User: A phenylalanine on a strand stands out at this site, with valines and an arginine nearby. The target is a DUF222 domain-containing protein from Pseudonocardia, possibly just one domain of it, and the binder is a 63-residue minibinder.

Target: MSTVTDREISRIPAGNLRVSRAAFGQLWREVEAHADNETARGASTARTAGLVLSCRWIACATTKVNERRFPAVRPIGQGAPLAIAELIEAEYLAAETAAAGGVGASRFASKPGYVDSVCAVLRWVWRRNGPRPVVDSGPGGAAR

Starting binder: MTRAEKLLEILEKGETSNPEDAAELKAILKELIKLARKSHYFRIEVESYEDEFEEEVKKILAS

The predicted pose of the binder on its target:
Amino acid sequence: MSTVTDREISRIPAGNLRVSRAAFGQLWREVEAHADNETARGASTARTAGLVLSCRWIACATTKVNERRFPAVRPIGQGAPLAIAELIEAEYLAAETAAAGGVGASRFASKPGYVDSVCAVLRWVWRRNGPRPVVDSGPGGAAR
Amino acid sequence: MTRAEKLLEILEKGETSNPEDAAELKAILKELIKLARKSHYFRIEVESYEDEFEEEVKKILAS
């Protein structure tokens, strides 16, 4: 629904990103636009949700509903703690564990692509051990 | 019926100790449920907040 603004990007804690602020901001805008498109088509996917929620949490984004602000939720772990470097590392490890079928993986069994998307964002943004996430894989795409 | 929908129903039917807080929480739950029906990411967000919503409902009804 909302366009990611330059102000929102500028406010991201520097310690949360190990790619450039500009590169992360471009991904985040692309992900939000794709999610809006999916929702408009009635075709929202858990794969895209993993991209959106990871980006929003790393960015420390908030959502206003009525008069109340909701902090971005942790994509794998529980709650909505403010993302800081320690928590982002913990989240990366939790995502890799869930992707490998370990502890907590069954929690996401009904959400195809969700955990893989979270891993893809964290591998790229934080660990720098994976490619930039693919946002729009399209029908028949080779998305993992 | 989702847990958030059940909590909204409980709040609508229950006696409330603070009608302003109850009205606010009802409005929030109604909007979040509507959004959650449209998209996976709002569904996941709502699910993440359900424990907190349950505690808020209990406080509003129990005082």

How do they meet?

Reply: The binder's second and third helices lie against that phenylalanine, the target's Phe70, and its strand neighbours Val65 and Arg68. The third also reaches the target's helical Leu53 and Arg56 and the loop at Ser44. Every structure and effect here is computed rather than measured.

User: The starting design is our baseline, and the first trial is S39M/Y49F. Binder Ser39 grazes target Thr39 and Ser44, while binder Tyr49 rests on Phe70 and Val73 and hydrogen-bonds to Pro71's backbone. Is this likely to make the binder stickier?

Reply: No, likely far less sticky, with no reliable pose. Phenylalanine lacks the hydroxyl for that hydrogen bond, though the methionine could also be responsible.

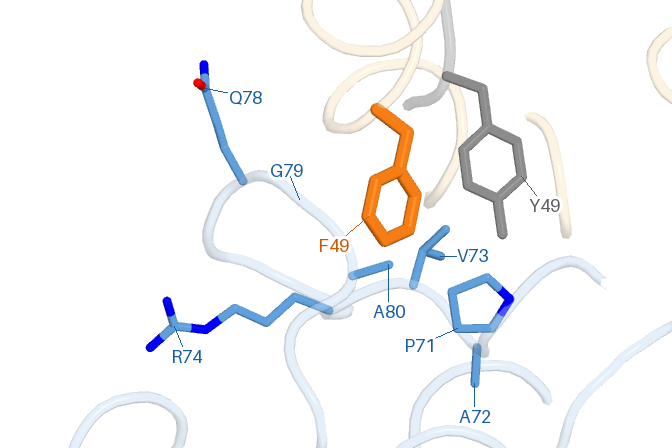
Y49F overlaid on the baseline's pose near target Pro71, Ala72 and Val73, with the old side chain gray, the new one orange and target residues blue. Dashes in these pictures mark polar contacts in a single prediction; the text goes by what most predictions agree on, which may be fewer bonds.

User: What's the verdict on Y49D alone, replacing that same ring against target Phe70 and Val73?

Reply: Unfavourable, with much weaker predicted binding and no dependable placement. Aspartate probably leaves a gap and puts a charge against nonpolar side chains.

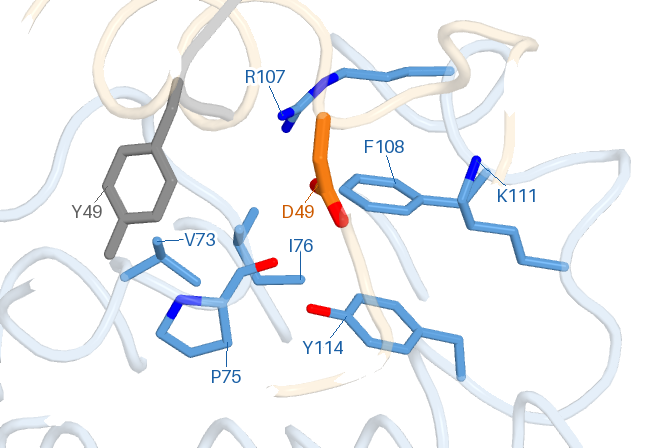
Y49D overlaid on the baseline's pose, with target Val73, Pro75 and Ile76.

User: Binder Tyr41 lies against target Ala35, Ala49, Val52 and Leu53. Binder Glu45 touches Leu53 and Val73 and forms a salt bridge with Arg56. Would it bind better or worse after Y41Q/E45W?

Reply: Much worse, the prediction suggests, and the pose becomes uncertain. Losing either the ring on that hydrophobic patch or the charge facing Arg56 could explain it.

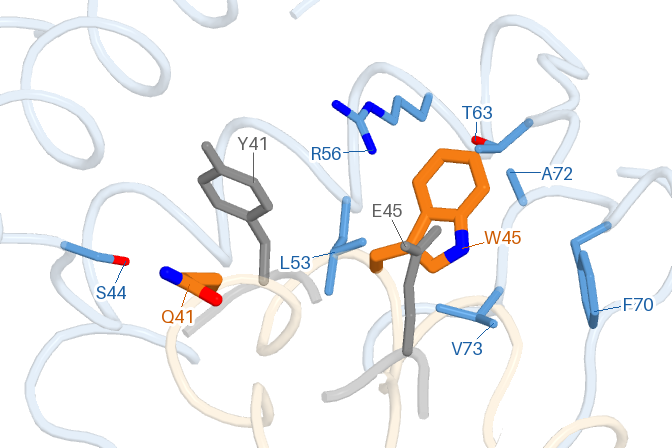
Y41Q/E45W overlaid on the baseline's pose, with target Leu53, Arg56 and Val73.

User: Binder Leu25 only brushes target Arg68. Binder His40 sits against Ser44, Thr45 and Ala46, hydrogen-bonding to Ser44 through both backbone and side chain. Does L25Y/H40V bind more tightly than the baseline?

Reply: No, less tightly, as modelled. Tyr25 still only brushes Arg68. Val40 keeps the backbone bond but loses the side-chain bond and Ala46, which may loosen the fit. The binder's Tyr41 also shifts off Leu53, and its contacts from Phe53 to Phe70 and Glu56 to Arg68 disappear.

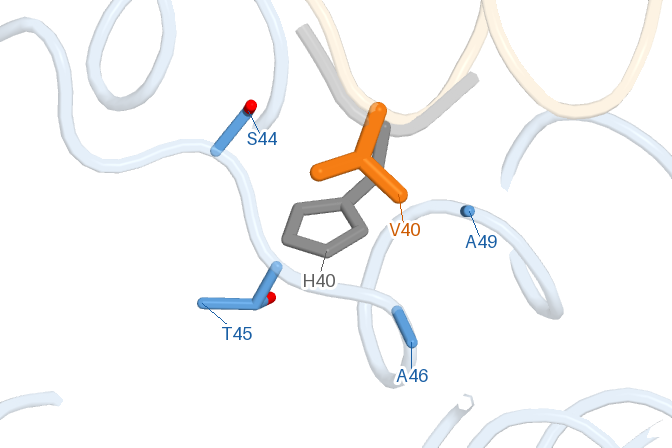
H40V beside target Ser44, Thr45 and Ala46.

User: Binder Lys38, in a loop, skims target Thr39 and Ser44, and binder Phe53 leans on Phe70. Is K38T/F53M likely to make it stickier?

Reply: No, likely much less sticky. Met53 still reaches Phe70 and Thr38 skims Thr39, but the binder loses Tyr49's bond to Pro71, Tyr41's contact with Leu53 and Glu47's salt bridge to Lys111. Either change might be disturbing the wider fit.

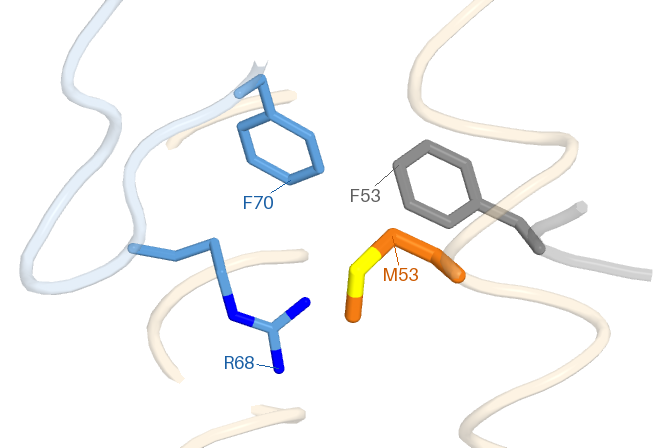
F53M beside target Arg68 and Phe70.

User: What's the verdict on I28V/Y41K? Binder Ile28 touches target Arg68 and Phe70, and Tyr41 covers the patch around Val52.

Reply: Strongly unfavourable for predicted binding, with no convincing pose. Lysine seems a poor match for a hydrophobic patch near the positive Arg56, but shortening Ile28 may contribute.

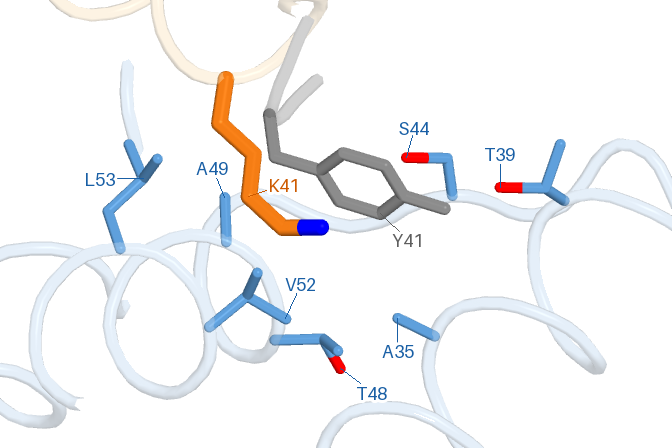
Y41K overlaid on the baseline's pose, with target Ala35, Ala49, Val52 and Leu53.

User: Binder Glu31 rests on target Val65, and Glu45 pairs with Arg56 while touching Leu53 and Val73. Better or worse after E31P/E45D?

Reply: Worse, according to the prediction. Pro31 still touches Val65. Asp45 keeps the salt bridge but no longer reaches Leu53 or Val73, and binder His40 and Tyr41 lose contacts too. Glutamate's length may matter, although proline could also be distorting the second helix.

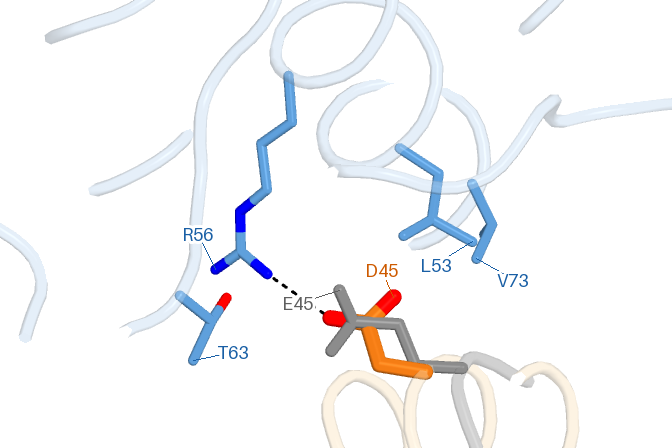
E45D with target Leu53, Arg56, Thr63 and Val73.

User: Binder Leu32 also sits against target Val65. Does the L32M variant bind more tightly than the baseline?

Reply: Yes, it's predicted to bind more tightly, and it becomes the baseline. Met32 touches both Val65 and Phe70, probably because its longer, flexible side chain can span them. Binder Glu24 gains a salt bridge to Arg68, while Glu47 loses its bridge to Lys111.

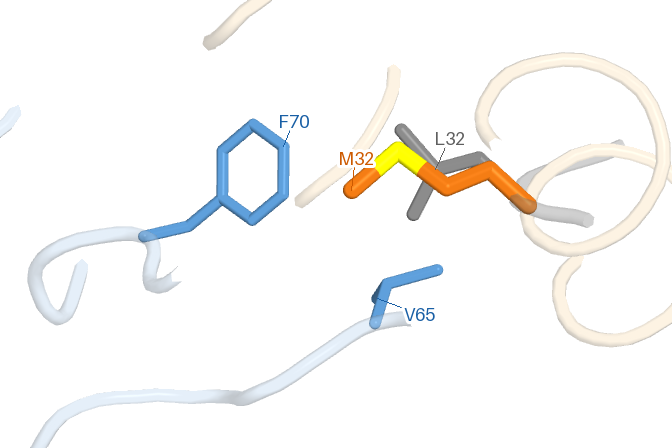
L32M beside target Val65 and Phe70.

User: Is K38L likely to make the binder stickier? Its Lys38 still makes only glancing contact with target Thr39 and Ser44.

Reply: No, likely far less sticky, and no trustworthy pose emerges. Such light contacts don't explain a loss this large. Lysine may support the binder's own loop.

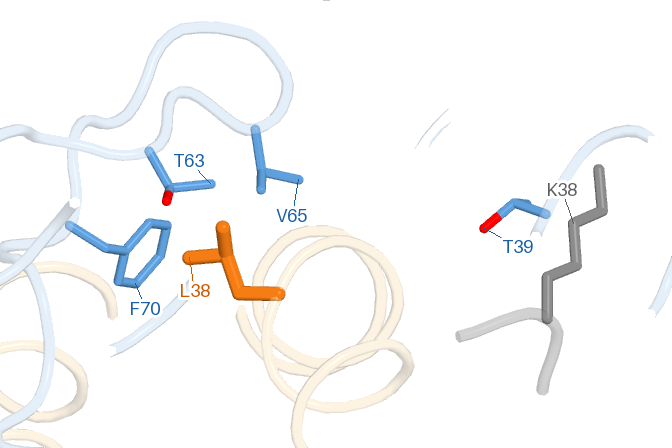
K38L overlaid on the baseline's pose, with target Thr39, Thr63, Val65 and Phe70.

User: Binder His40 hydrogen-bonds to target Ser44, and binder Glu56 pairs with Arg68. What's the verdict on H40F/E56L?

Reply: Unfavourable, with binding expected to weaken sharply. Phe40 lies along the same loop without either hydrogen bond, and Leu56 makes no lasting contact. Binder Tyr41 slides from Val52, Leu53 and Arg56 toward Glu38 and Thr48. Both changes remove polar links, so either may be responsible.

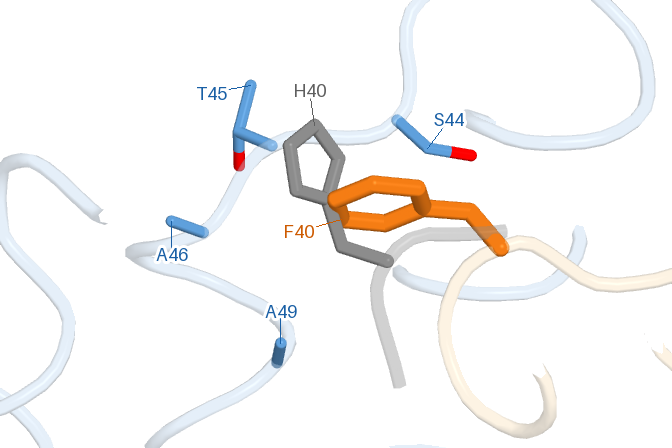
H40F beside target Ser44, Thr45 and Ala46.

User: Binder Glu31 touches target Val65, and in this baseline Glu45 adds a hydrogen bond with Thr63 to its Arg56 bridge. Better or worse after E31L/E45R?

Reply: Far worse in the prediction, with no settled pose. Arg45 would face the target's Arg56, so repulsion is plausible, though Leu31's share is unknown.

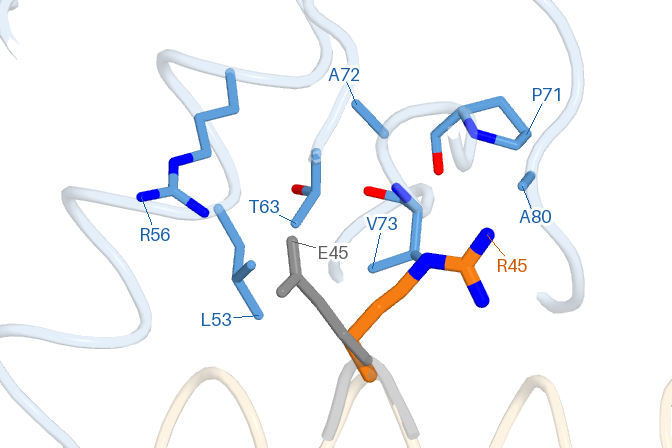
E45R overlaid on the baseline's pose, with target Leu53, Arg56 and Thr63.

User: K38E/E56L replaces the binder's lysine near target Thr39 and its glutamate paired with Arg68. Does it bind more tightly than the baseline?

Reply: No, much less tightly by prediction, and its placement is unreliable. Leucine cannot form the salt bridge, but every replacement of Lys38 so far accompanies a large loss, so that change might suffice.

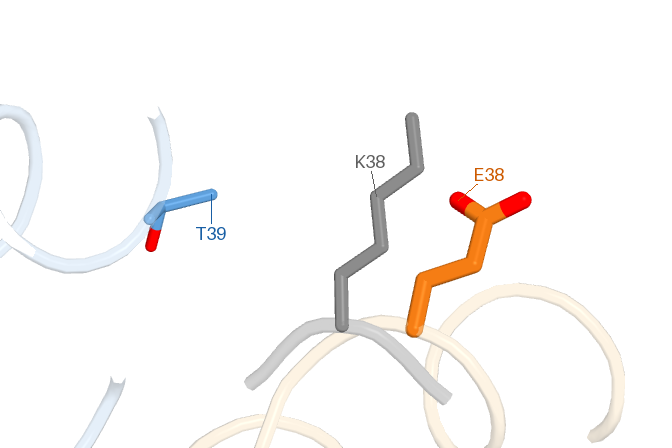
K38E near target Thr39.

User: Is H40W/F53V likely to make the binder stickier? Its His40 holds the target's Ser44 loop, and its Phe53 meets Phe70.

Reply: No, likely far less sticky, without a credible pose. Tryptophan may not reproduce histidine's hydrogen-bond geometry, and valine may be too short for Phe70. The trial can't separate them.

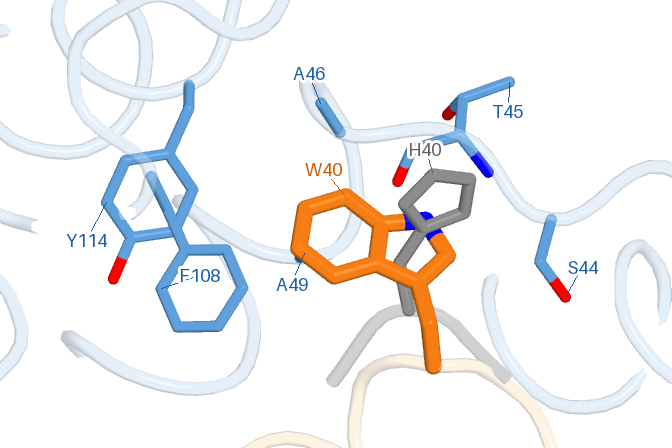
H40W with target Ser44, Thr45, Ala46 and Tyr114.

User: Binder Lys30 has no persistent contact with the target. What's the verdict on K30R?

Reply: Neutral, with predicted binding about the same, so the baseline keeps its lysine. Arg30 also stays clear of the target, though binder Phe42 picks up Val65. Keeping the charge at a position off the interface probably disturbs little.

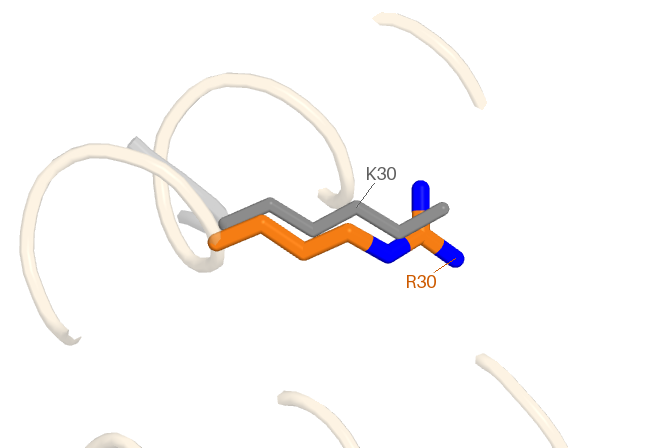
K30R, with no target residue close enough to draw.

User: Binder Ser48 touches target Val73, and Phe53 touches Phe70. Better or worse after S48T/F53L?

Reply: Better, as modelled, and both changes enter the baseline. Thr48 reaches Gly79 as well as Val73, plausibly through its extra methyl group, while Leu53 keeps the Phe70 contact. Binder Glu45 now rests against Thr63, and Glu52 replaces Glu24 as a partner for Arg68. Neither change can take the credit alone.

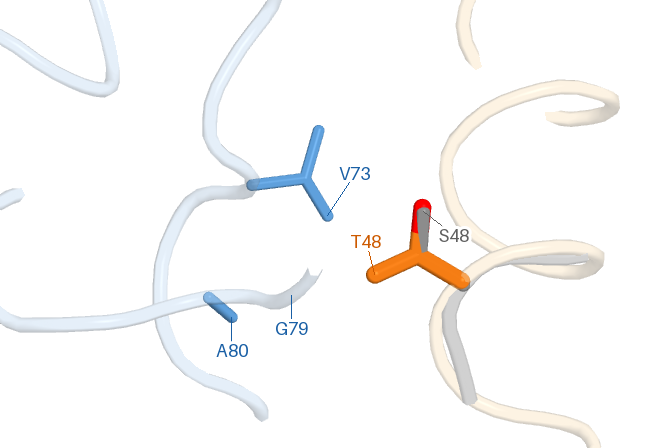
S48T beside target Val73, Gly79 and Ala80.

User: Binder Lys59, late in the third helix, makes no regular target contact. Does K59E bind more tightly than the baseline?

Reply: No, it's expected to bind far less tightly. Glu59 doesn't engage the target either, yet binder His40 loses its bond to Ser44's backbone and Glu52 its bridge to Arg68. The cause is unclear, though another negative charge might unsettle this glutamate-rich helix.

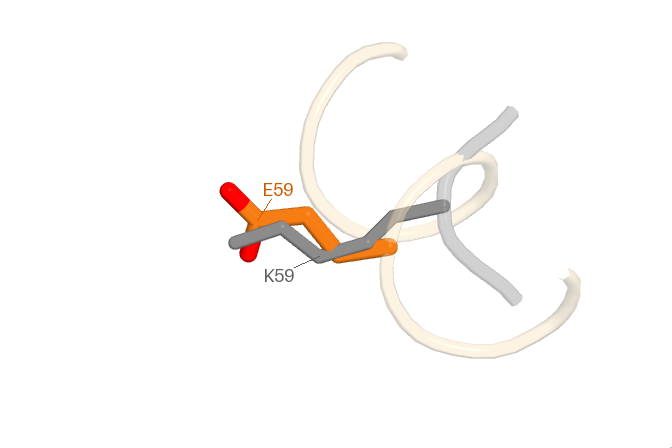
K59E, with no target residue within drawing range.

User: Binder Glu31 now lies against both target Val65 and Asn66. Is E31D likely to make it stickier?

Reply: No, likely much less sticky. Asp31 hydrogen-bonds to Asn66 but leaves Val65. Binder Ala27 loses its backbone bond to Asn66, and His40 loses its bonds to Ser44. The shorter side chain may shift the binder, at a cost the new bond doesn't repay.

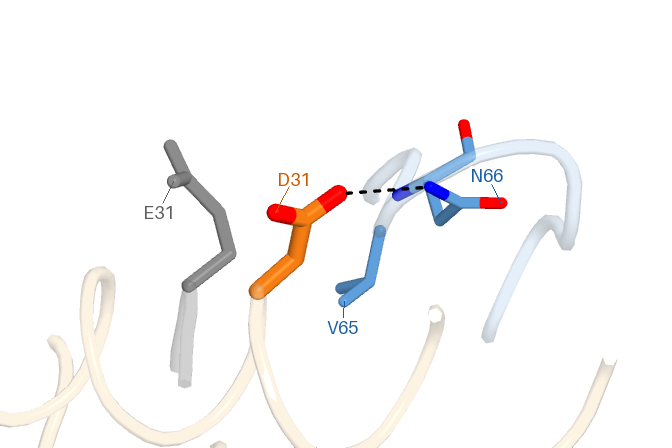
E31D beside target Val65 and Asn66.

User: Which design comes out best overall?

Reply: The one carrying L32M/S48T/F53L. It's predicted to bind far better than the start, with a confidently modelled interface.

Final binder: MTRAEKLLEILEKGETSNPEDAAELKAILKEMIKLARKSHYFRIEVETYEDELEEEVKKILAS

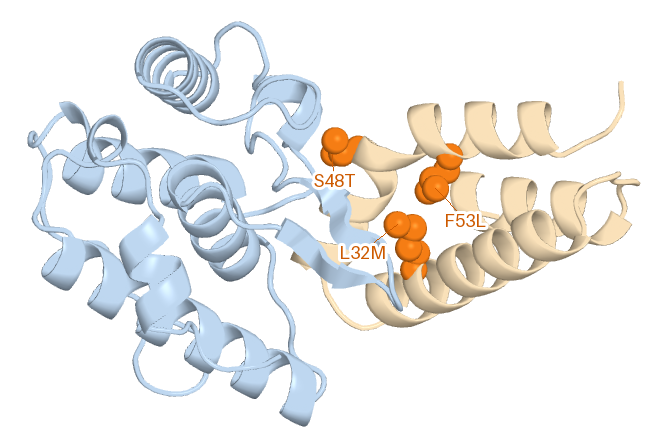
The final complex, with the target pale blue, the binder pale orange and side chains that differ from the start as orange spheres.

User: So what does this target want from a binder?

Reply: The predictions favor nonpolar cover for the target's Val65, Phe70 and Val73, supplied by the binder's Ile28, Met32, Thr48, Tyr49 and Leu53. Methionine at 32 is the one gain traced to a single change, while Thr48 and Leu53 are supported as a pair. Tyr49 also hydrogen-bonds to Pro71's backbone, and Glu31 has the length to touch both Val65 and Asn66.

Toward the target's helices, they favor the binder's Tyr41 on Ala49, Val52 and Leu53, with Ile44 alongside and His40 hydrogen-bonding to the Ser44 loop. Glutamates suit the target's arginines: binder Glu45 meets Arg56, and Glu52 and Glu56 meet Arg68. The evidence at 40, 41, 45 and 56 comes only from paired changes, so it is less certain.

They argue against aspartate at binder positions 31 and 49 and, more tentatively, against polar replacements for Tyr41, removing His40's hydrogen bonds, or shortening Glu45 or reversing its charge. They also favor keeping the binder's Lys38 and Lys59, whose replacement sharply weakens predicted binding despite little or no contact with the target.